The starting design is a 90-residue helical minibinder that rests its second and third helices against the target, an HTH arsR-type domain-containing protein from Actinomycetes.

Target sequence: MTNHQADAAILKTLGHPVRLGIVRALAAQPETCACDFTELFDVSQPTISQHLKVLREAGVVSSRRRGVQICYSVRPEAVSALRALVEELEPVRLADAG

Starting design: MSEEEMRRIIKRIMREYPDEEIGFAFMEEMFDLFEEVGSSEEEEDLLIELYEDAGNDDEMKRAIRRVVGRFRDPELRRALELFLEALEAR

In silico complex, binder last:
């Protein structure tokens, strides 16, 4: 996968209000379990589970079993990729570039 | 766990839970069984994948059909086969 394709996949994945909300919640509280999100968002458990699947498959979150529950955390690699992209998009000013 | 005990559990789940919850309830039993039989990390990952598709009968059936043959532990595999049978009978 090229650098463009990888970055685009992360952005497309985060370009959904529920998924962005999930990632924000996970950043604030790592290892939140799937069942807890139904109380945080106005969506059903099947819908939350599908959003978590999309996030995991895109490499934005990781999953871990805790007993009979699946809990999720933001992957630092995804955060690093987004930070690098934002830095790369900073325009070079002509006076600064020399 | 015996096949007859698993059949009773599946019947109870299908009777006692709303349709959208039966897959998640079954997957909780699968994680308990996984803990009991001491299976591999690969099989745990397959169960996590199944859990994520558990909210819809059609998705759950497709997911089980896709992965059941990859389970090496016969108790885990048989429990999935029994649940698939029950879903197909609805």
């Amino acid at each position: 996968m090229t650098n463009h394709q990888a970055d685009a996949a992360i952005l497309k994945t985060l370009g959904h209000p529920v998924r962005l909300g999930i990632v924000r919640a996970l950043a604030a509280q790592p290892e939140t379990c799937a069942c807890d999100f139904t109380e945080l968002f106005d969506v059903s458990q099947p819908t939350i589970s599908q959003h978590l699947k999309v996030l995991r498959e895109a490499g934005v979150v990781s999953s871990r079993r805790r007993g009979v529950q699946i809990c999720y955390s933001v992957r630092p690699e995804a955060v690093s990729a987004l930070r690098a992209l934002v830095e790369e998009l900073e325009p070079v000013r002509l006076a600064d570039a020399g | 766990m015996s096949e007859e005990e698993m059949r009773r559990i599946i019947k109870r789940i299908m009777r006692e839970y709303p349709d959208e919850e039966i897959g998640f309830a079954f997957m909780e039993e699968m994680f308990d069984l996984f803990e009991e039989v001491g299976s591999s990390e690969e099989e745990e990952d397959l169960l996590i994948e199944l859990y994520e598709d558990a909210g819809n009968d059609d998705e759950m059936k497709r997911a089980i059909r896709r992965v059941v043959g990859r389970f090496r532990d016969p108790e885990l595999r048989r429990a999935l086969e029994l649940f698939l049978e029950a879903l197909e009978a609805r």

Every structure and outcome here is a computer prediction, not a measurement.

The binder's Phe24 lies on target Gln45, Pro46 and Ser49, while its Phe31, Ile48 and Tyr51 gather around target Ile70. Its Glu35 and Glu44 form salt bridges with target Arg65, and its Glu52 and Asp53 pair with target Arg56 and Lys53, respectively. Each mutant edits the current lead, the best binder so far.

Q: Glu20 and Gly55 only graze target Pro46. What happens with tryptophan in place of Glu20 and leucine in place of Gly55?

A: The mutant badly underperforms the start in silico, and no reliable binding pose emerges. Added bulk may crowd the interface, or the binder's loop may need glycine's flexibility.

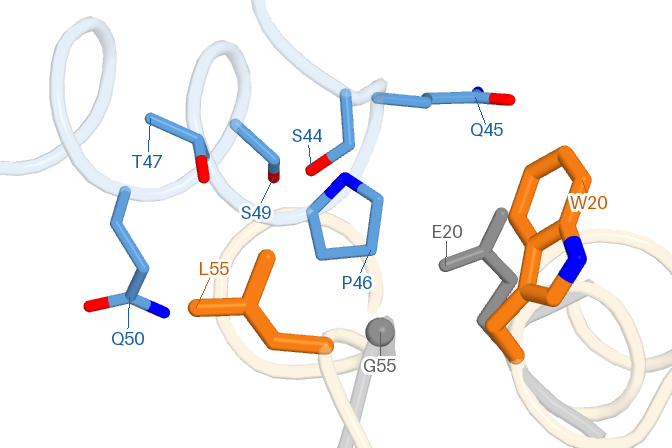
Trp20 and Leu55 overlaid on the earlier pose near target Pro46, with old side chains gray, new ones orange and target residues blue. Dashes in these pictures mark polar contacts in a single prediction; some don't hold up in repeat predictions, and the text doesn't count them.

Q: Phe34, in helix 2, leans on target Arg65. How does alanine in place of Phe34 fare?

A: It outperforms the start in silico and becomes the current lead. Alanine hardly reaches the arginine, so the benefit may come from giving that charged side chain room.

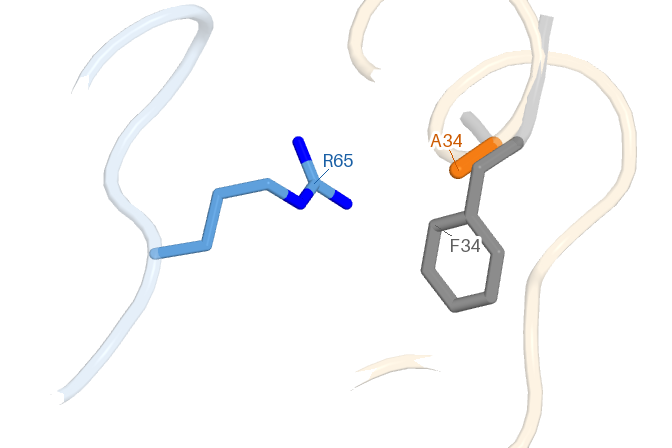
Alanine in place of Phe34, beside target Arg65.

Q: Phe24 covers the target's Pro46 patch, and Phe31 meets target Arg65, Val68 and Ile70. What about isoleucine in place of Phe24 and tryptophan in place of Phe31?

A: This pair underperforms the current lead by far in silico and cannot be placed with confidence. Either change of shape could spoil the fit.

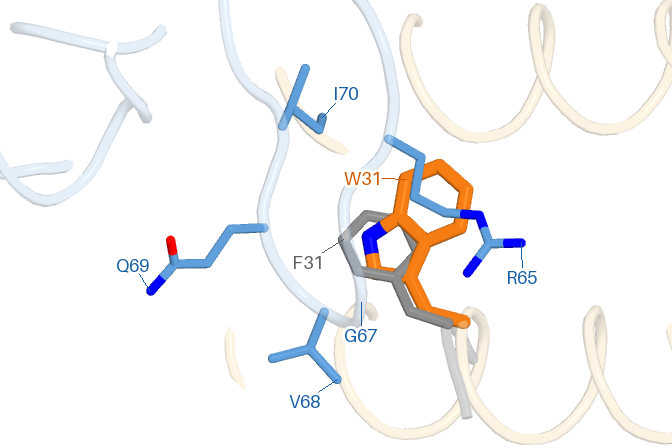
Tryptophan in place of Phe31, near target Arg65, Val68 and Ile70.

Q: Ile48, in helix 3, sits against target Ser63 and Ile70. What does leucine in place of Ile48 do?

A: In silico it underperforms severely, leaving no dependable pose. The two side chains are equal in size, so the site probably favors isoleucine's branching near the backbone.

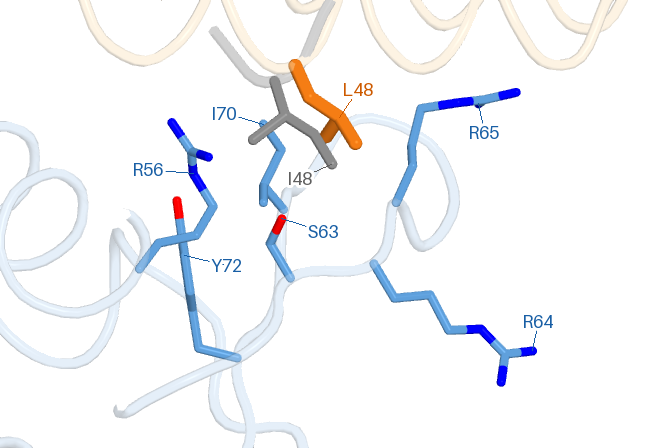
Leucine in place of Ile48, near target Ser63 and Ile70.

Q: Phe31 touches target Arg65, Val68 and Ile70, and Glu44 pairs with that arginine. What follows from leucine in place of Phe31 and aspartate in place of Glu44?

A: The mutant outperforms the current lead in silico, and both edits carry forward. Leu31 keeps all three neighbors, and Asp44 adds packing to the salt bridge. Binder Ser39 gains a hydrogen bond to target Arg65 and binder Ile48 reaches target Arg64, though binder Glu28 leaves target Val68. Together, the smaller side chains may allow closer seating.

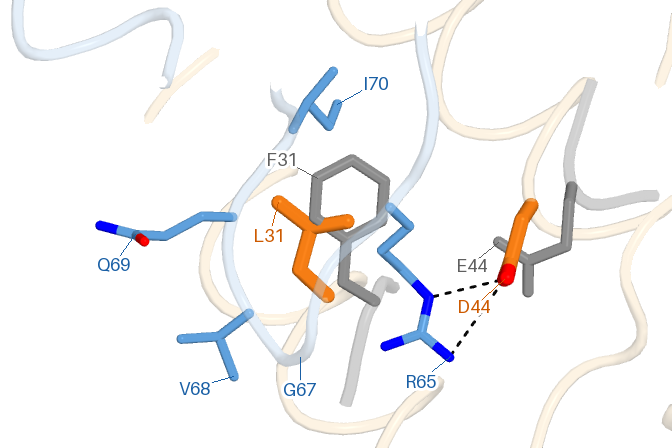
Leucine in place of Phe31 and aspartate in place of Glu44, around target Arg65 and Ile70.

Q: Glu52 pairs with target Arg56 and hydrogen-bonds to target Tyr72, while Glu59, in helix 4, bonds to target Gln50. What about tyrosine in place of Glu52 and serine in place of Glu59?

A: They underperform heavily in silico. Tyr52 packs broadly but forms no salt bridge, and Ser59 makes no lasting contact. Binder Glu49 takes up target Arg56, apparently without making good the losses.

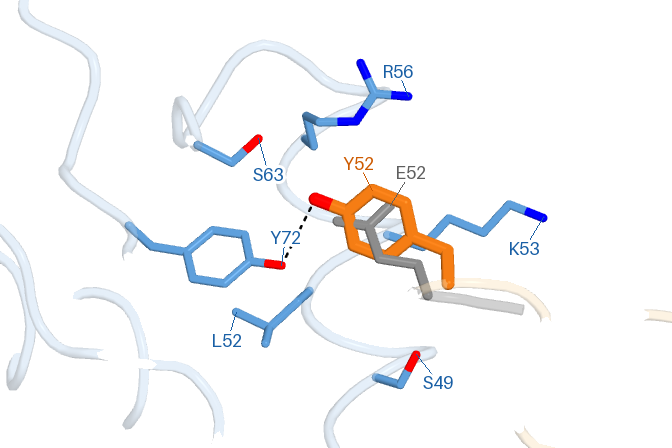
Tyrosine in place of Glu52, among target Lys53, Arg56 and Tyr72.

Q: Glu52 and Asp53 offset the charges of target Arg56 and Lys53. How does isoleucine in place of each fare?

A: The mutant greatly underperforms in silico, with no trustworthy pose. Hydrocarbon side chains probably leave those positive charges without partners.

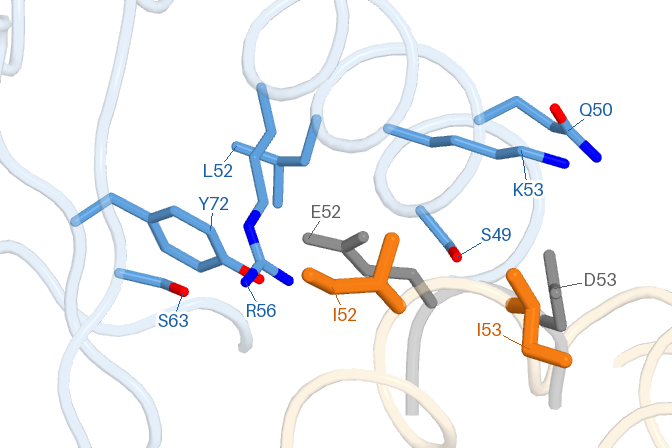
Isoleucines in place of Glu52 and Asp53, facing target Lys53 and Arg56.

Q: Leu31 rests on target Arg65, Val68 and Ile70, and Asp32 just brushes that valine. What comes of phenylalanine in place of Leu31 and lysine in place of Asp32?

A: The result is roughly a tie in silico, so the current lead stays. Contacts are unchanged, suggesting that position 31 accommodates either side chain.

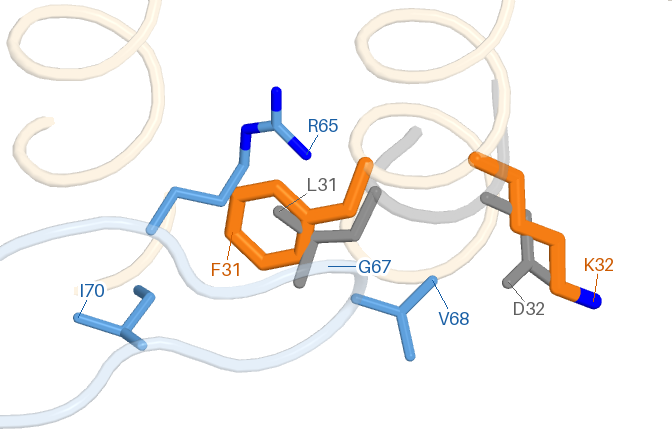
Phenylalanine in place of Leu31 and lysine in place of Asp32, near target Val68.

Q: From those same contacts, what about tryptophan in place of Leu31 and glutamate in place of Asp32?

A: This mutant underperforms sharply in silico. Both positions keep their neighbors, while binder Glu59 loses its bond to target Gln50. Local contacts explain little, but both mutants carrying Trp31 fare poorly, hinting that it is too bulky.

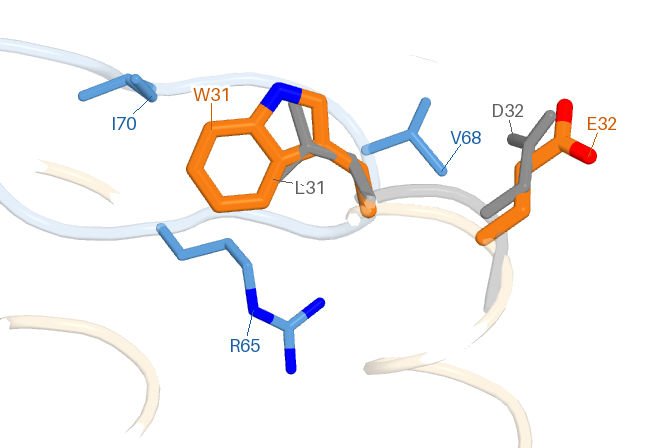
Tryptophan in place of Leu31 and glutamate in place of Asp32, near target Val68.

Q: Tyr51, in helix 3, touches target Ala34 and Ile70 and hydrogen-bonds to target Gln45. What does isoleucine in place of Tyr51 do?

A: It underperforms by a wide margin in silico. Of those partners only Ile70 remains, and binder Leu31 and Glu52 each lose a contact. Isoleucine may be too short to span this surface.

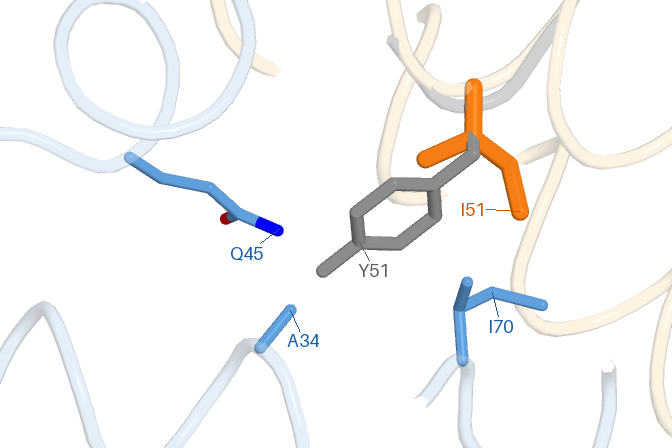
Isoleucine in place of Tyr51, with target Ala34, Gln45 and Ile70.

Q: In the binder's loops, Ser39 bonds to target Arg65 and Gly55 skims target Pro46. What happens with aspartate in place of Ser39 and leucine in place of Gly55?

A: In silico, the pair underperforms badly. Asp39 gains a salt bridge and Leu55 presses on target Pro46 and Gln50, but binder Glu52 and Glu59 lose hydrogen bonds to that target helix. Leucine may wedge the surfaces apart, though its effect is not isolated.

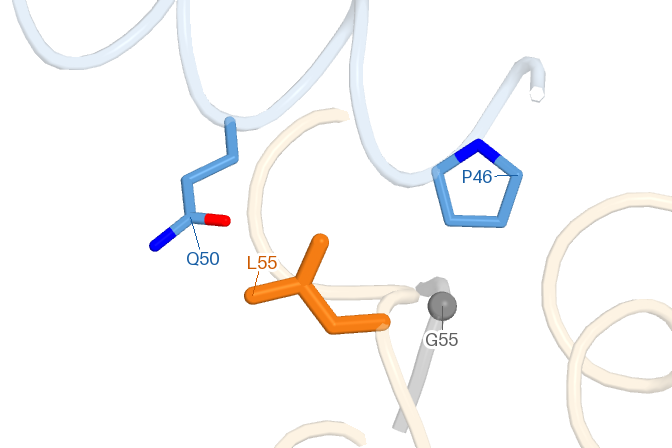
Leucine in place of Gly55, by target Pro46 and Gln50.

Q: In helix 2, Glu21 has no stable target contact, and Asp32 scarcely meets target Val68. What about methionine in place of Glu21 and lysine in place of Asp32?

A: This mutant outperforms the current lead in silico and replaces it. Met21 settles on target Gln45 and Lys32 on target Val68, while binder Glu20 and Ala34 reach target Pro46 and Arg65, respectively. The edits seem to extend the packed surface, with neither tested alone.

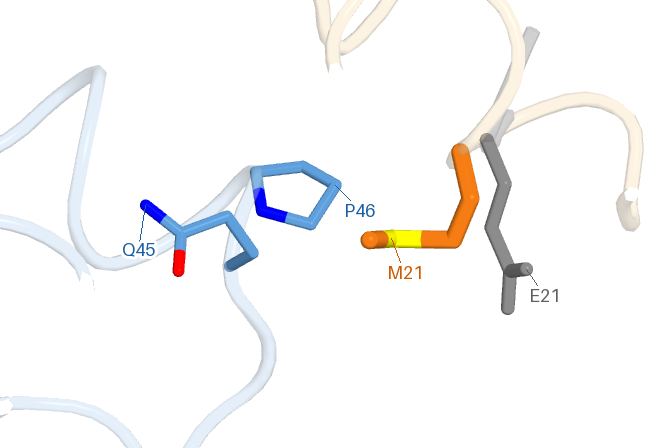
Methionine in place of Glu21, by target Gln45 and Pro46.

Q: Phe24 spans target Gln45, Pro46 and Ser49. How does glutamine in place of Phe24 fare?

A: It underperforms in silico. Gln24 only grazes target Gln45, and binder Glu20, Met21 and Tyr51 lose packing, suggesting that the ring steadies its neighbors.

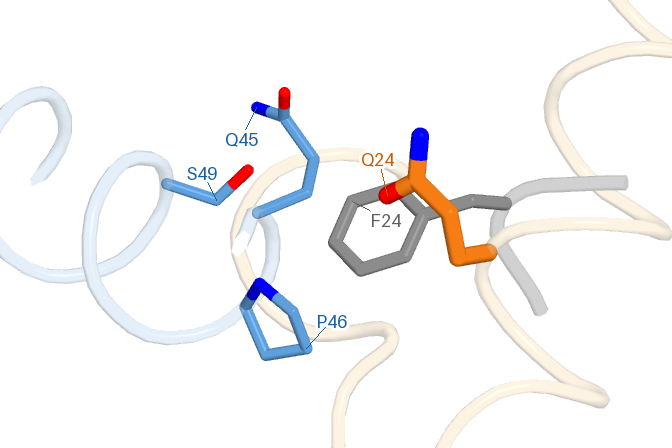
Glutamine in place of Phe24, near target Gln45, Pro46 and Ser49.

Q: Glu35, in helix 2, pairs with target Arg65 and touches target Gly67. What does aspartate in place of Glu35 do?

A: It runs about level in silico and is not kept. Both contacts survive, so charge seems to matter more than length here.

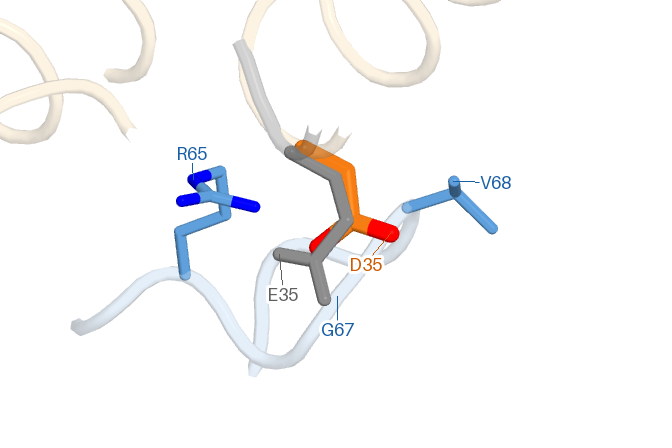
Aspartate in place of Glu35, by target Arg65 and Gly67.

Q: Phe24 lies across target Gln45, Pro46 and Ser49. What follows from glycine in place of Phe24?

A: The mutant underperforms in silico. Gly24 has no lasting contact, and binder Glu20 and Met21 again come away, probably for want of the ring's support.

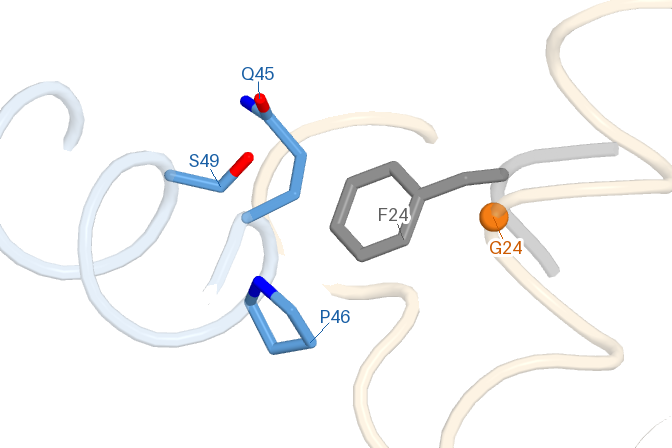
Glycine in place of Phe24, opposite target Gln45, Pro46 and Ser49.

Q: Tyr51 now rests on target Ala34 and Ile70. What about arginine in place of Tyr51?

A: In silico it roughly matches the current lead, which stays. Like isoleucine, arginine keeps only target Ile70, so that contact cannot explain the difference. Its longer, flexible chain may fit better.

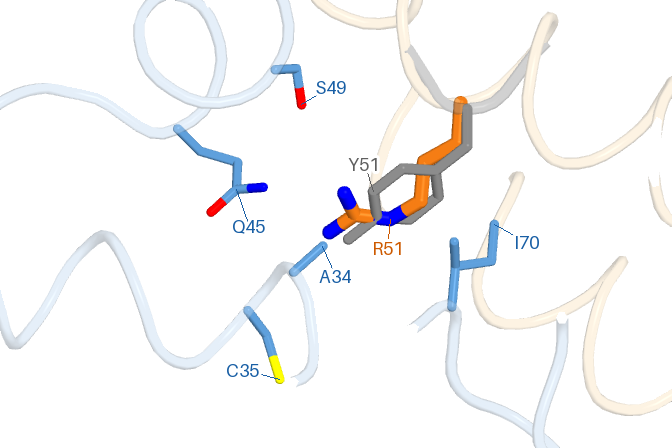
Arginine in place of Tyr51, near target Ala34 and Ile70.

Q: Phe24 covers the target's Pro46 patch, and Lys32 leans on target Val68. What comes of tyrosine in place of Phe24 and methionine in place of Lys32?

A: They underperform steeply in silico. Both keep their packing, and Tyr24 adds a hydrogen bond to target Ser49. Binder Glu52, however, loses its backbone hydrogen bond with that serine and its packing against target Arg56. The hydroxyl may disturb this network, although methionine could contribute.

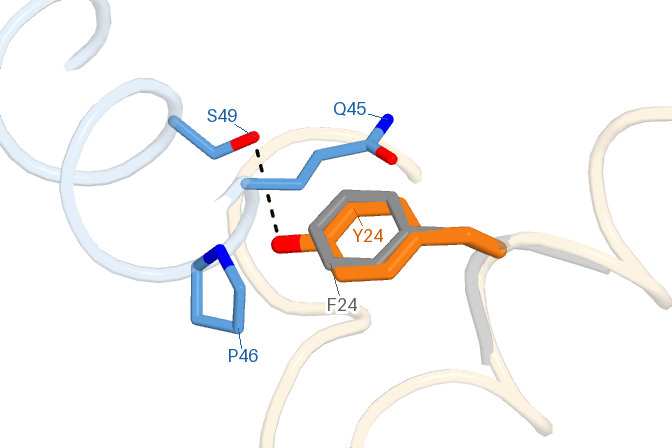
Tyrosine in place of Phe24, with target Gln45, Pro46 and Ser49.

The best design overall carries Met21, Leu31, Lys32, Ala34 and Asp44. It far outperforms the start in silico, with a confidently predicted interface.

Final design: MSEEEMRRIIKRIMREYPDEMIGFAFMEEMLKLAEEVGSSEEEDDLLIELYEDAGNDDEMKRAIRRVVGRFRDPELRRALELFLEALEAR

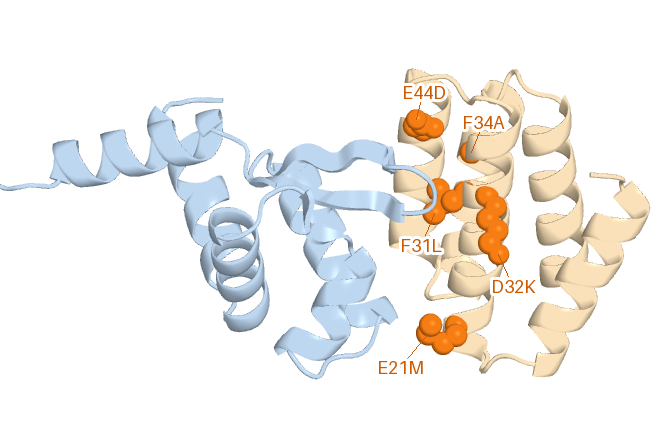
The final complex, with the target pale blue, the binder pale orange and side chains that differ from the start as orange spheres.

The predictions favor a binder that meets the target's positive charges with acids: glutamate or aspartate at 35 and Asp44 for target Arg65, supported by binder Ser39, and Glu52 and Asp53 for target Arg56 and Lys53. For packing, they favor Phe24 and Met21 around target Gln45, Leu31 and Lys32 at target Val68, and Ile48 and a long side chain at 51 against target Ile70, with a small residue at binder position 34.

They argue against replacing the binder's Phe24, shifting the branch of Ile48 or putting isoleucine at 51. Paired edits also caution against tryptophan at 31, leucine at 55 and removing the acid at 52. An added contact is no guarantee of better predicted binding, especially when existing hydrogen bonds give way.